Q: The target is a GFA family protein from an unclassified Mesorhizobium.

Target sequence: MLHKGSCHCGKVAFEFVAEVTDALRCNCSICARKGALLCAIPHESLTLHAWGDDLGTYSFGNRAIAHRFCRTCGIHPFAEDVREDGERNAYINLNCVSDLDRSTLSILDFDGRSA

Starting minibinder: SKSEKKLFKRLSKFLKFIPPDSLQIYGAFQSVIRAGRKFKKNNEDADAKKFERAKKKLLKLLFKAARKSGKFSEEELEEEEKEIAKLFKKVVMQ

In silico complex, binder last:
Amino acid sequence: MLHKGSCHCGKVAFEFVAEVTDALRCNCSICARKGALLCAIPHESLTLHAWGDDLGTYSFGNRAIAHRFCRTCGIHPFAEDVREDGERNAYINLNCVSDLDRSTLSILDFDGRSA
Amino acid sequence: SKSEKKLFKRLSKFLKFIPPDSLQIYGAFQSVIRAGRKFKKNNEDADAKKFERAKKKLLKLLFKAARKSGKFSEEELEEEEKEIAKLFKKVVMQ
Repeated sequence: MLHKGSCHCGKVAFEFVAEVTDALRCNCSICARKGALLCAIPHESLTLHAWGDDLGTYSFGNRAIAHRFCRTCGIHPFAEDVREDGERNAYINLNCVSDLDRSTLSILDFDGRSA
Repeated sequence: SKSEKKLFKRLSKFLKFIPPDSLQIYGAFQSVIRAGRKFKKNNEDADAKKFERAKKKLLKLLFKAARKSGKFSEEELEEEEKEIAKLFKKVVMQ
């Protein structure tokens, strides 16, 4: 199913093809601050409509994940695996997806506070 | 799905030992599920190999940290690997 989303100002827009039935809710420090519901998709399913100057990047820890944000409005629309070897994932902030009824999602709760 | 939640919960006992930014583990978990379902649907050798590689990658990430913690024996990790493989098969075959 084709889904569309963006940051608040629209400068970072995206499309992806996936069956979105589950979402990750994580209470780790970054996920709690974002308030995000996430879904992992194959990176090849993501089509990004943003210019490099519009995207900022934050990485921490082992730096395996690049957390992308709009440099204009500050919204984090997605994150992605840094390495391109094997099956690379993108992690969509489902709150940025315009055509998704989030009430239908099965929530995977992840307690990241201990990590 | 309910089976996915059970499997994810079983993996959670290793999560306290992994490096920060747990999205890597979530991504690896979802890669196993996707590869397994593709193998079930298509039943091709290439899909079976992808499924096995994805499982090995996830377990490598989980067990590297668990070994470093000093709280698990190799025998315990072998038992966990077998149980995790059974659960992935169950989830994929639903």

A: All structures and effects on binding here are computed predictions, not measurements.

Q: What does Leu23→Gln + Tyr26→His do to the binder? Leu23 touches target Leu38, Ile65 and Tyr91. Tyr26 lies against target Leu24, Cys39, Ala40 and Tyr91 and hydrogen-bonds to the target's backbone.

A: The calculation strongly disfavors it. The binder shifts, both positions lose target Tyr91, and the tyrosine's backbone bonds vanish. This largely nonpolar patch probably suits the greasier originals.

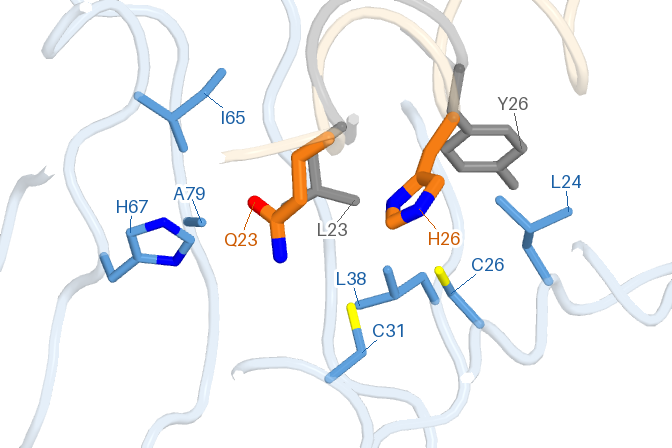
Leu23→Gln + Tyr26→His near target Leu24, Leu38 and Ile65, with old side chains gray, new ones orange and target residues blue. Dashes in these pictures mark polar contacts in a single prediction; a bond that most other predictions lack is treated as absent in the text.

Q: Next is Leu15→Phe + Gln30→Phe, where the old residues touch target Phe110 and Ala40, respectively.

A: It is predicted to be harmless, without gain. Phe15 keeps its partner and Phe30 adds target Asp22 and Leu108, but contacts lost by binder Lys5, Phe8 and Tyr26 may offset that.

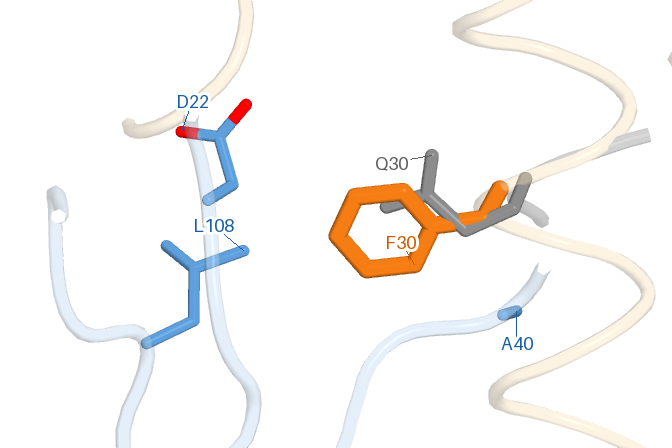
Gln30→Phe beside target Asp22, Ala40 and Leu108.

Q: And Glu4→Leu + Phe8→Trp, in the first helix? Glu4 sits near target Asp22, and Phe8 rests on target Leu24, Leu108 and Phe110.

A: The predicted effect is positive, making this the working design. Leu4 meets target Asp22 and Leu108, while Trp8 hydrogen-bonds to the backbone of target Asp109. Removing repulsion between two acids may help, as may the indole's new bond.

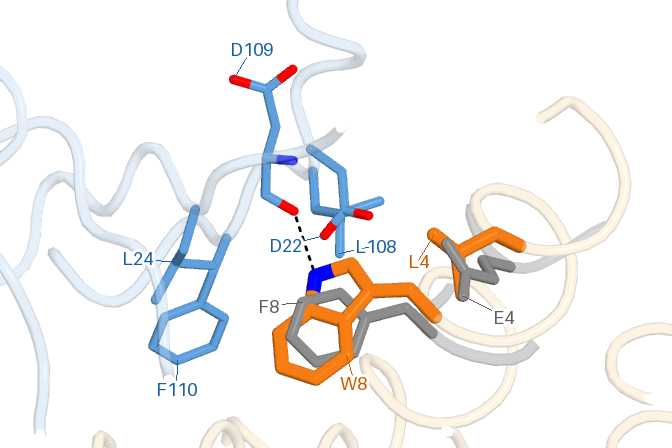
Glu4→Leu + Phe8→Trp with target Asp22, Leu108 and Asp109.

Q: What about Gln24→Lys + Tyr26→Val? Gln24 hydrogen-bonds to target Asn62, and Tyr26 to the backbone of target Leu38.

A: This step is disfavored. Lys24 forms a salt bridge with target Asp81, but Val26 touches only target Leu24 and Phe110, and the binder moves. Like histidine, valine probably cannot replace tyrosine's long reach.

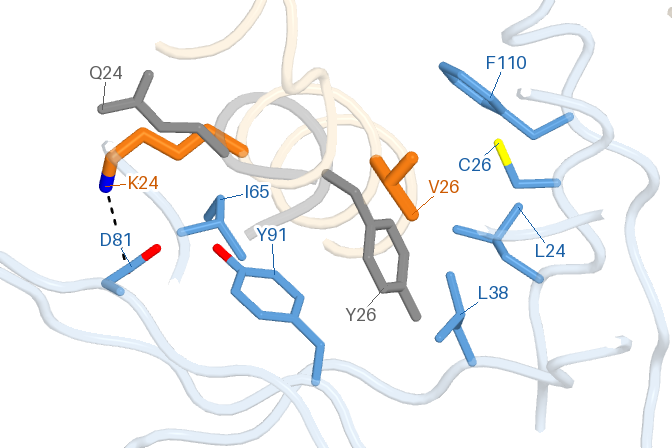
Gln24→Lys + Tyr26→Val near target Leu24, Asp81 and Phe110.

Q: How does Leu15→Ala + Ser31→Asn fare? Leu15 touches target Phe110, and Ser31 hydrogen-bonds to target Glu87 and Asn89.

A: The predicted effect is neutral, so the working design stays. Ala15 still reaches target Phe110 and Asn31 bonds to the same two partners, suggesting some freedom of size at both positions.

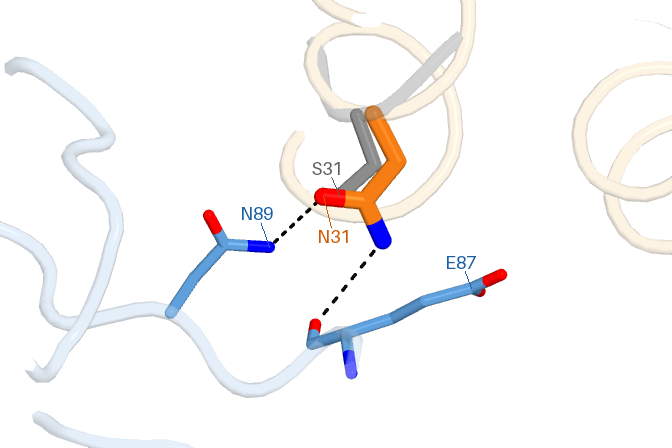
Ser31→Asn beside target Glu87 and Asn89.

Q: Then comes Gln30→Lys + Arg37→Lys. Gln30 now hydrogen-bonds to target Asp22 and touches target Ala40, while Arg37 has no lasting partner.

A: The calculation favors the pair, and both carry forward. Lys30 makes a salt bridge with target Asp22, and binder Tyr26 regains a backbone bond to target Ala40. Since Lys37 stays clear of the target, the charge pairing is the likelier cause.

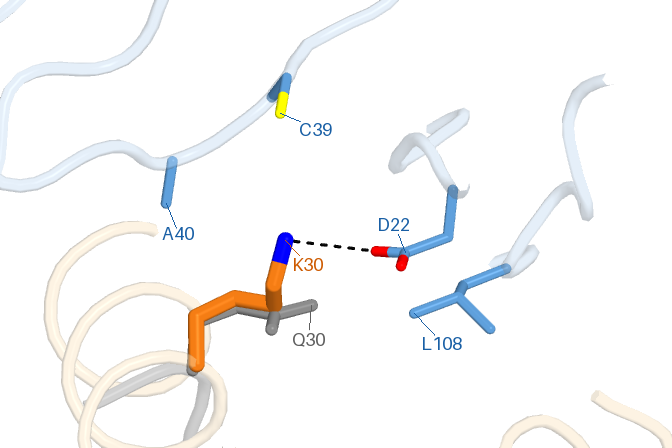
Gln30→Lys beside target Asp22 and Ala40.

Q: What of Leu4→Asn + Asp21→Ser? Leu4 contacts target Asp22 and Leu108. Asp21, in a loop, lies against target Phe60 and Ile65 and hydrogen-bonds to target His67.

A: It is predicted to be harmful. Asn4 loses its hold, Ser21 merely grazes target Asn62, and binder Pro20 leaves target Phe60. Two separate footholds go, and either could matter.

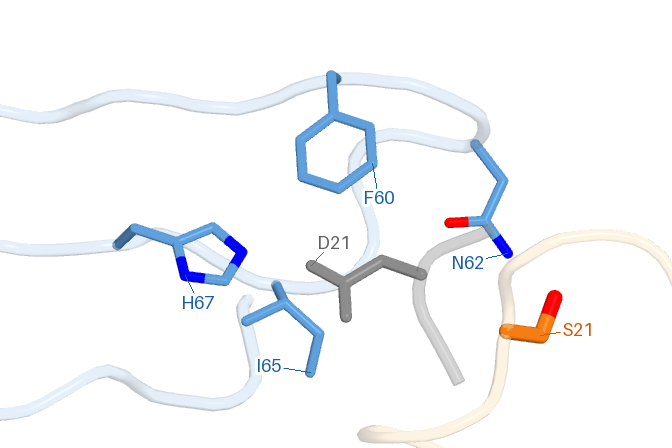
Asp21→Ser near target Phe60, Asn62, Ile65 and His67.

Q: And Lys5→Tyr + Arg34→Tyr? Lys5 touches target Ser106. Arg34 rests on target Pro42, forms a salt bridge with target Glu87, and hydrogen-bonds to target Asn89 and the Ala40 backbone.

A: The predicted effect is negative. Tyr5 only brushes the target. Tyr34 keeps target Ala40 and Pro42 but loses Glu87 and Asn89, which probably prefer arginine's charge and multiple hydrogen-bond donors.

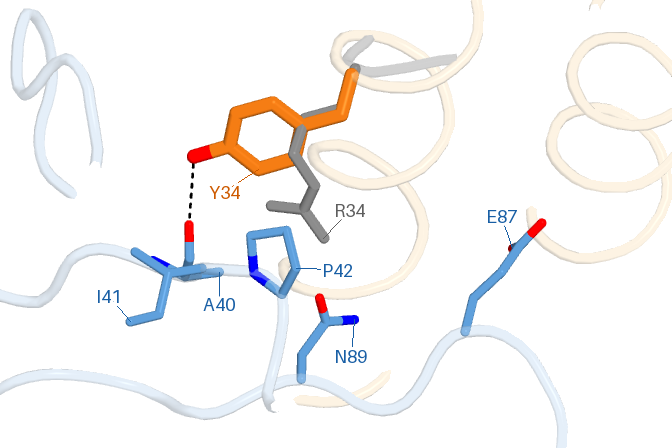
Arg34→Tyr among target Ala40, Pro42, Glu87 and Asn89.

Q: Suppose the step is Leu15→Gln + Arg34→Ala, changing the leucine on target Phe110 and that same arginine.

A: The calculation disfavors it. Gln15 adds a backbone bond to target Asp111, but Ala34 holds nothing. Losing the arginine's network likely outweighs the gain.

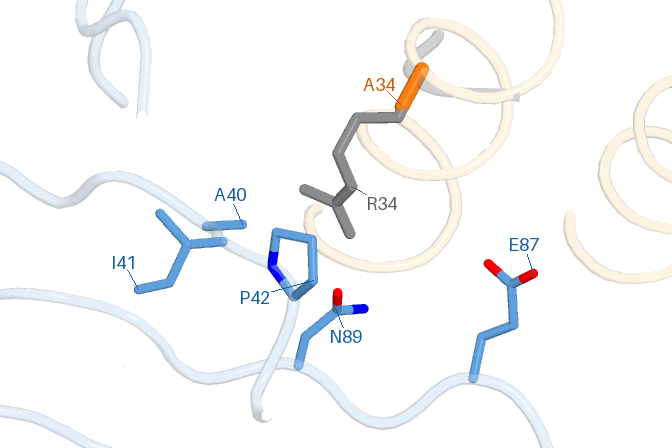
Arg34→Ala near target Ala40, Pro42, Glu87 and Asn89.

Q: What about Lys5→Phe + Arg34→Ser, starting again from the lysine on target Ser106 and the arginine by target Glu87?

A: It is predicted to be very harmful. Phe5 adds target Leu108, but Ser34 appears too short to reach any partner. Arg34 is the common loss in these three steps, though the contacts don't explain why this one falls furthest.

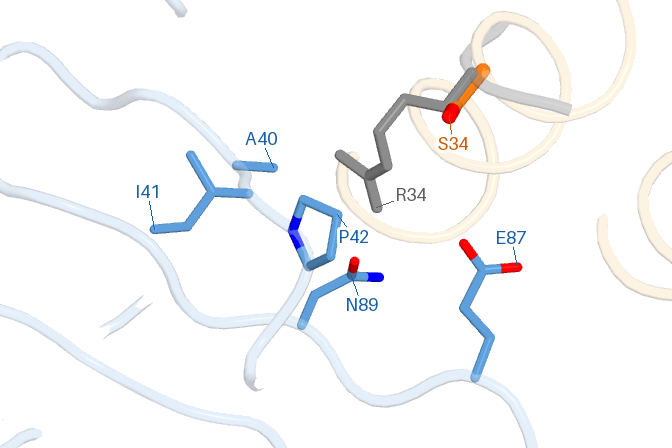
Arg34→Ser near target Ala40, Pro42, Glu87 and Asn89.

Q: Next is Leu15→Ala + Ala54→Leu. Leu15 touches target Phe110, while Ala54, in the third helix, has no steady contact.

A: This is predicted to be helpful and becomes the working design. Leu54 reaches target Glu87, and binder Ser12 and Ser22 join Ala15 around target Phe110. Ala15 brought no gain alongside Asn31, which hints at Leu54, but neither mutation appears alone.

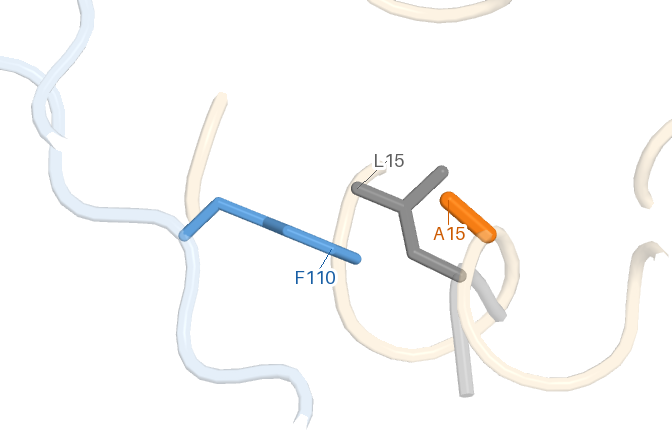
Leu15→Ala beside target Phe110.

Q: How about Pro19→Asn + Lys30→Glu? Pro19 skims target Asn62, and Lys30 pairs with target Asp22.

A: The step is disfavored by the calculation. Asn19 hydrogen-bonds to target Asn62, but Glu30 puts one acid beside another. Repulsion is a likely cost, and removing proline may also loosen the loop.

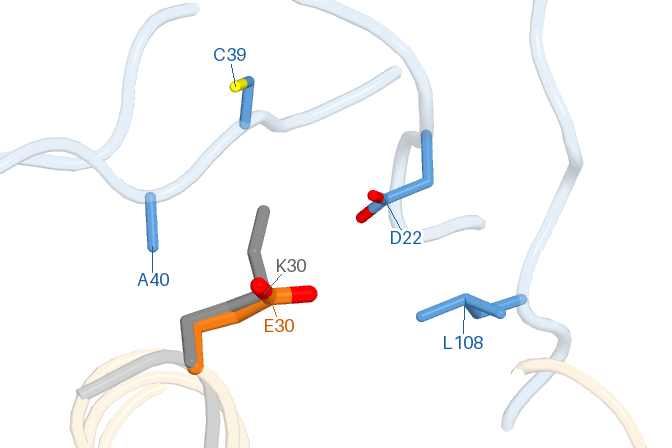
Lys30→Glu beside target Asp22 and Ala40.

Q: And Phe14→Leu + Ser22→Ile? Phe14 stays off the target, while Ser22 touches target Phe110.

A: The predicted effect is negligible, so neither is kept. Leu14 remains uninvolved. Ile22 adds target Cys26, but binder Ala15 loses target Phe110, perhaps an even trade.

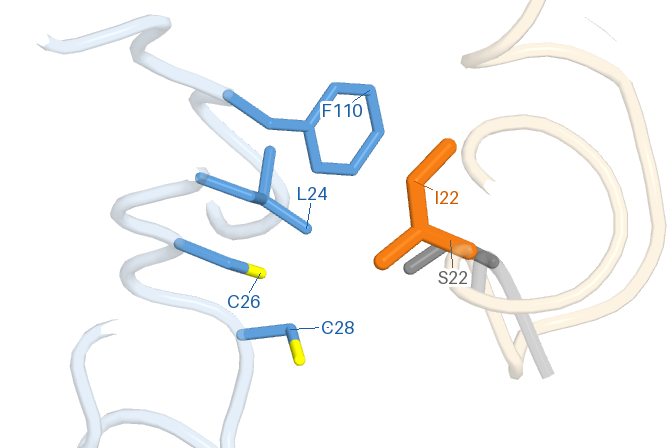
Ser22→Ile near target Cys26 and Phe110.

Q: What does Lys30→Arg + Lys50→Arg do? The lysines form salt bridges with target Asp22 and Glu87, respectively.

A: It is predicted to be harmful. Both bridges survive, and only binder Ser31's packing against target Glu87 disappears. The contacts explain little, but positive charge alone seems insufficient for at least one position.

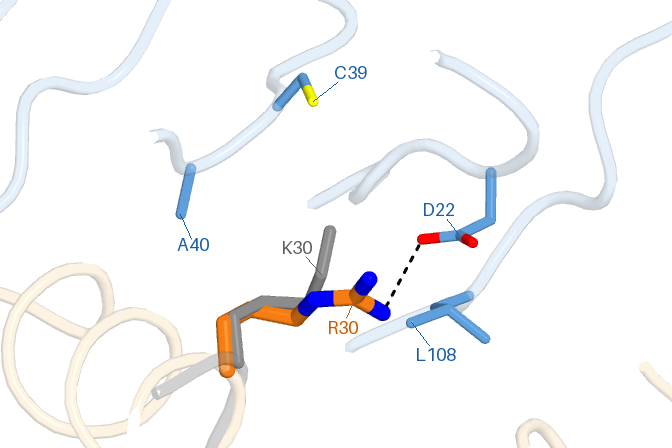
Lys30→Arg beside target Asp22 and Ala40.

Q: What about Ser22→Asp + Phe29→Leu? Ser22 touches target Phe110, and Phe29 grazes target Leu108.

A: The calculation disfavors this pair. Leu29 still makes only glancing contact, and binder Arg34 loses its bond to target Ala40. The new aspartate meets target Cys26 and Phe110, nonpolar surroundings that may tolerate isoleucine better than a charge.

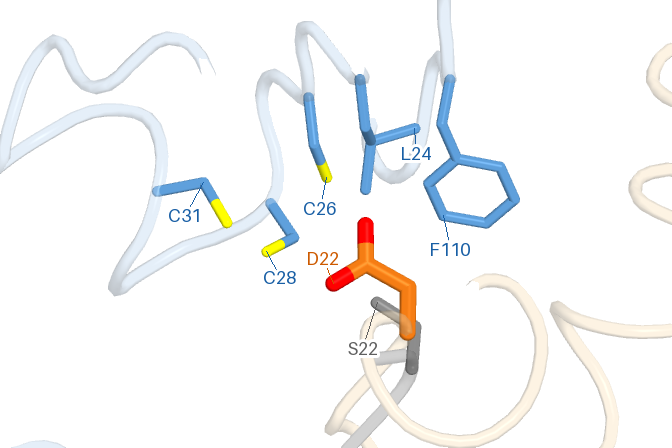
Ser22→Asp near target Cys26 and Phe110.

Q: And Ser1→Gln + Ser12→Thr? Ser1 just brushes target Ser106, and Ser12 lies against target Phe110.

A: The predicted effect is negative. Gln1 gains a hydrogen bond to target Ser106 and Thr12 keeps its partner, so the contacts offer no explanation.

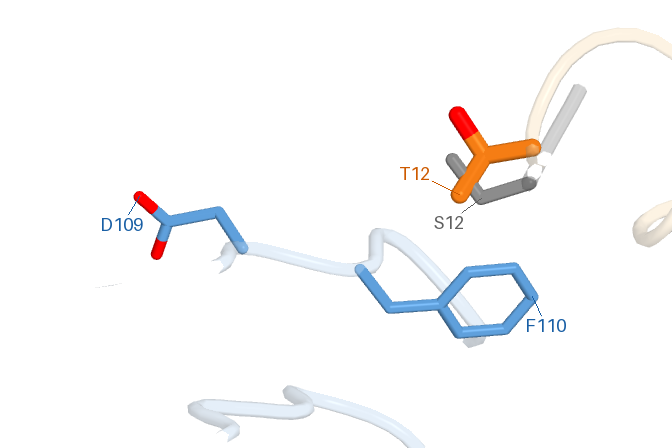
Ser12→Thr beside target Asp109 and Phe110.

Q: Which design is best overall?

A: The one carrying Glu4→Leu + Phe8→Trp + Leu15→Ala + Gln30→Lys + Arg37→Lys + Ala54→Leu. The calculation strongly favors it over the start and predicts its interface confidently.

Final sequence: SKSLKKLWKRLSKFAKFIPPDSLQIYGAFKSVIRAGKKFKKNNEDADAKKFERLKKKLLKLLFKAARKSGKFSEEELEEEEKEIAKLFKKVVMQ

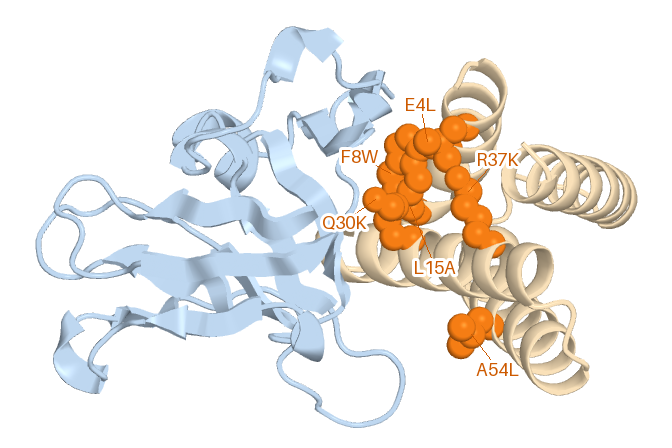
The final complex, with the target pale blue, the binder pale orange and side chains that differ from the start as orange spheres.

Q: What does this target want from a binder?

A: The predictions favor a second helix with nonpolar Leu23 and long, aromatic Tyr26 against target Leu38, Ala40 and Tyr91, and Arg34 bonding to target Ala40 and Asn89. They favor binder Leu4 and Trp8 over target Leu108, and the loop's Asp21 reaching target His67. Target Asp22 suits binder Lys30, while target Glu87 takes binder Lys50 and Leu54. Around target Phe110, binder positions 15 and 22 tolerate uncharged residues of several sizes.

Because the mutations come in pairs, individual roles remain inferences. The predictions argue against shrinking binder Tyr26, replacing binder Arg34, placing acids beside target Asp22 or Phe110, and assuming that arginine can stand in for lysine.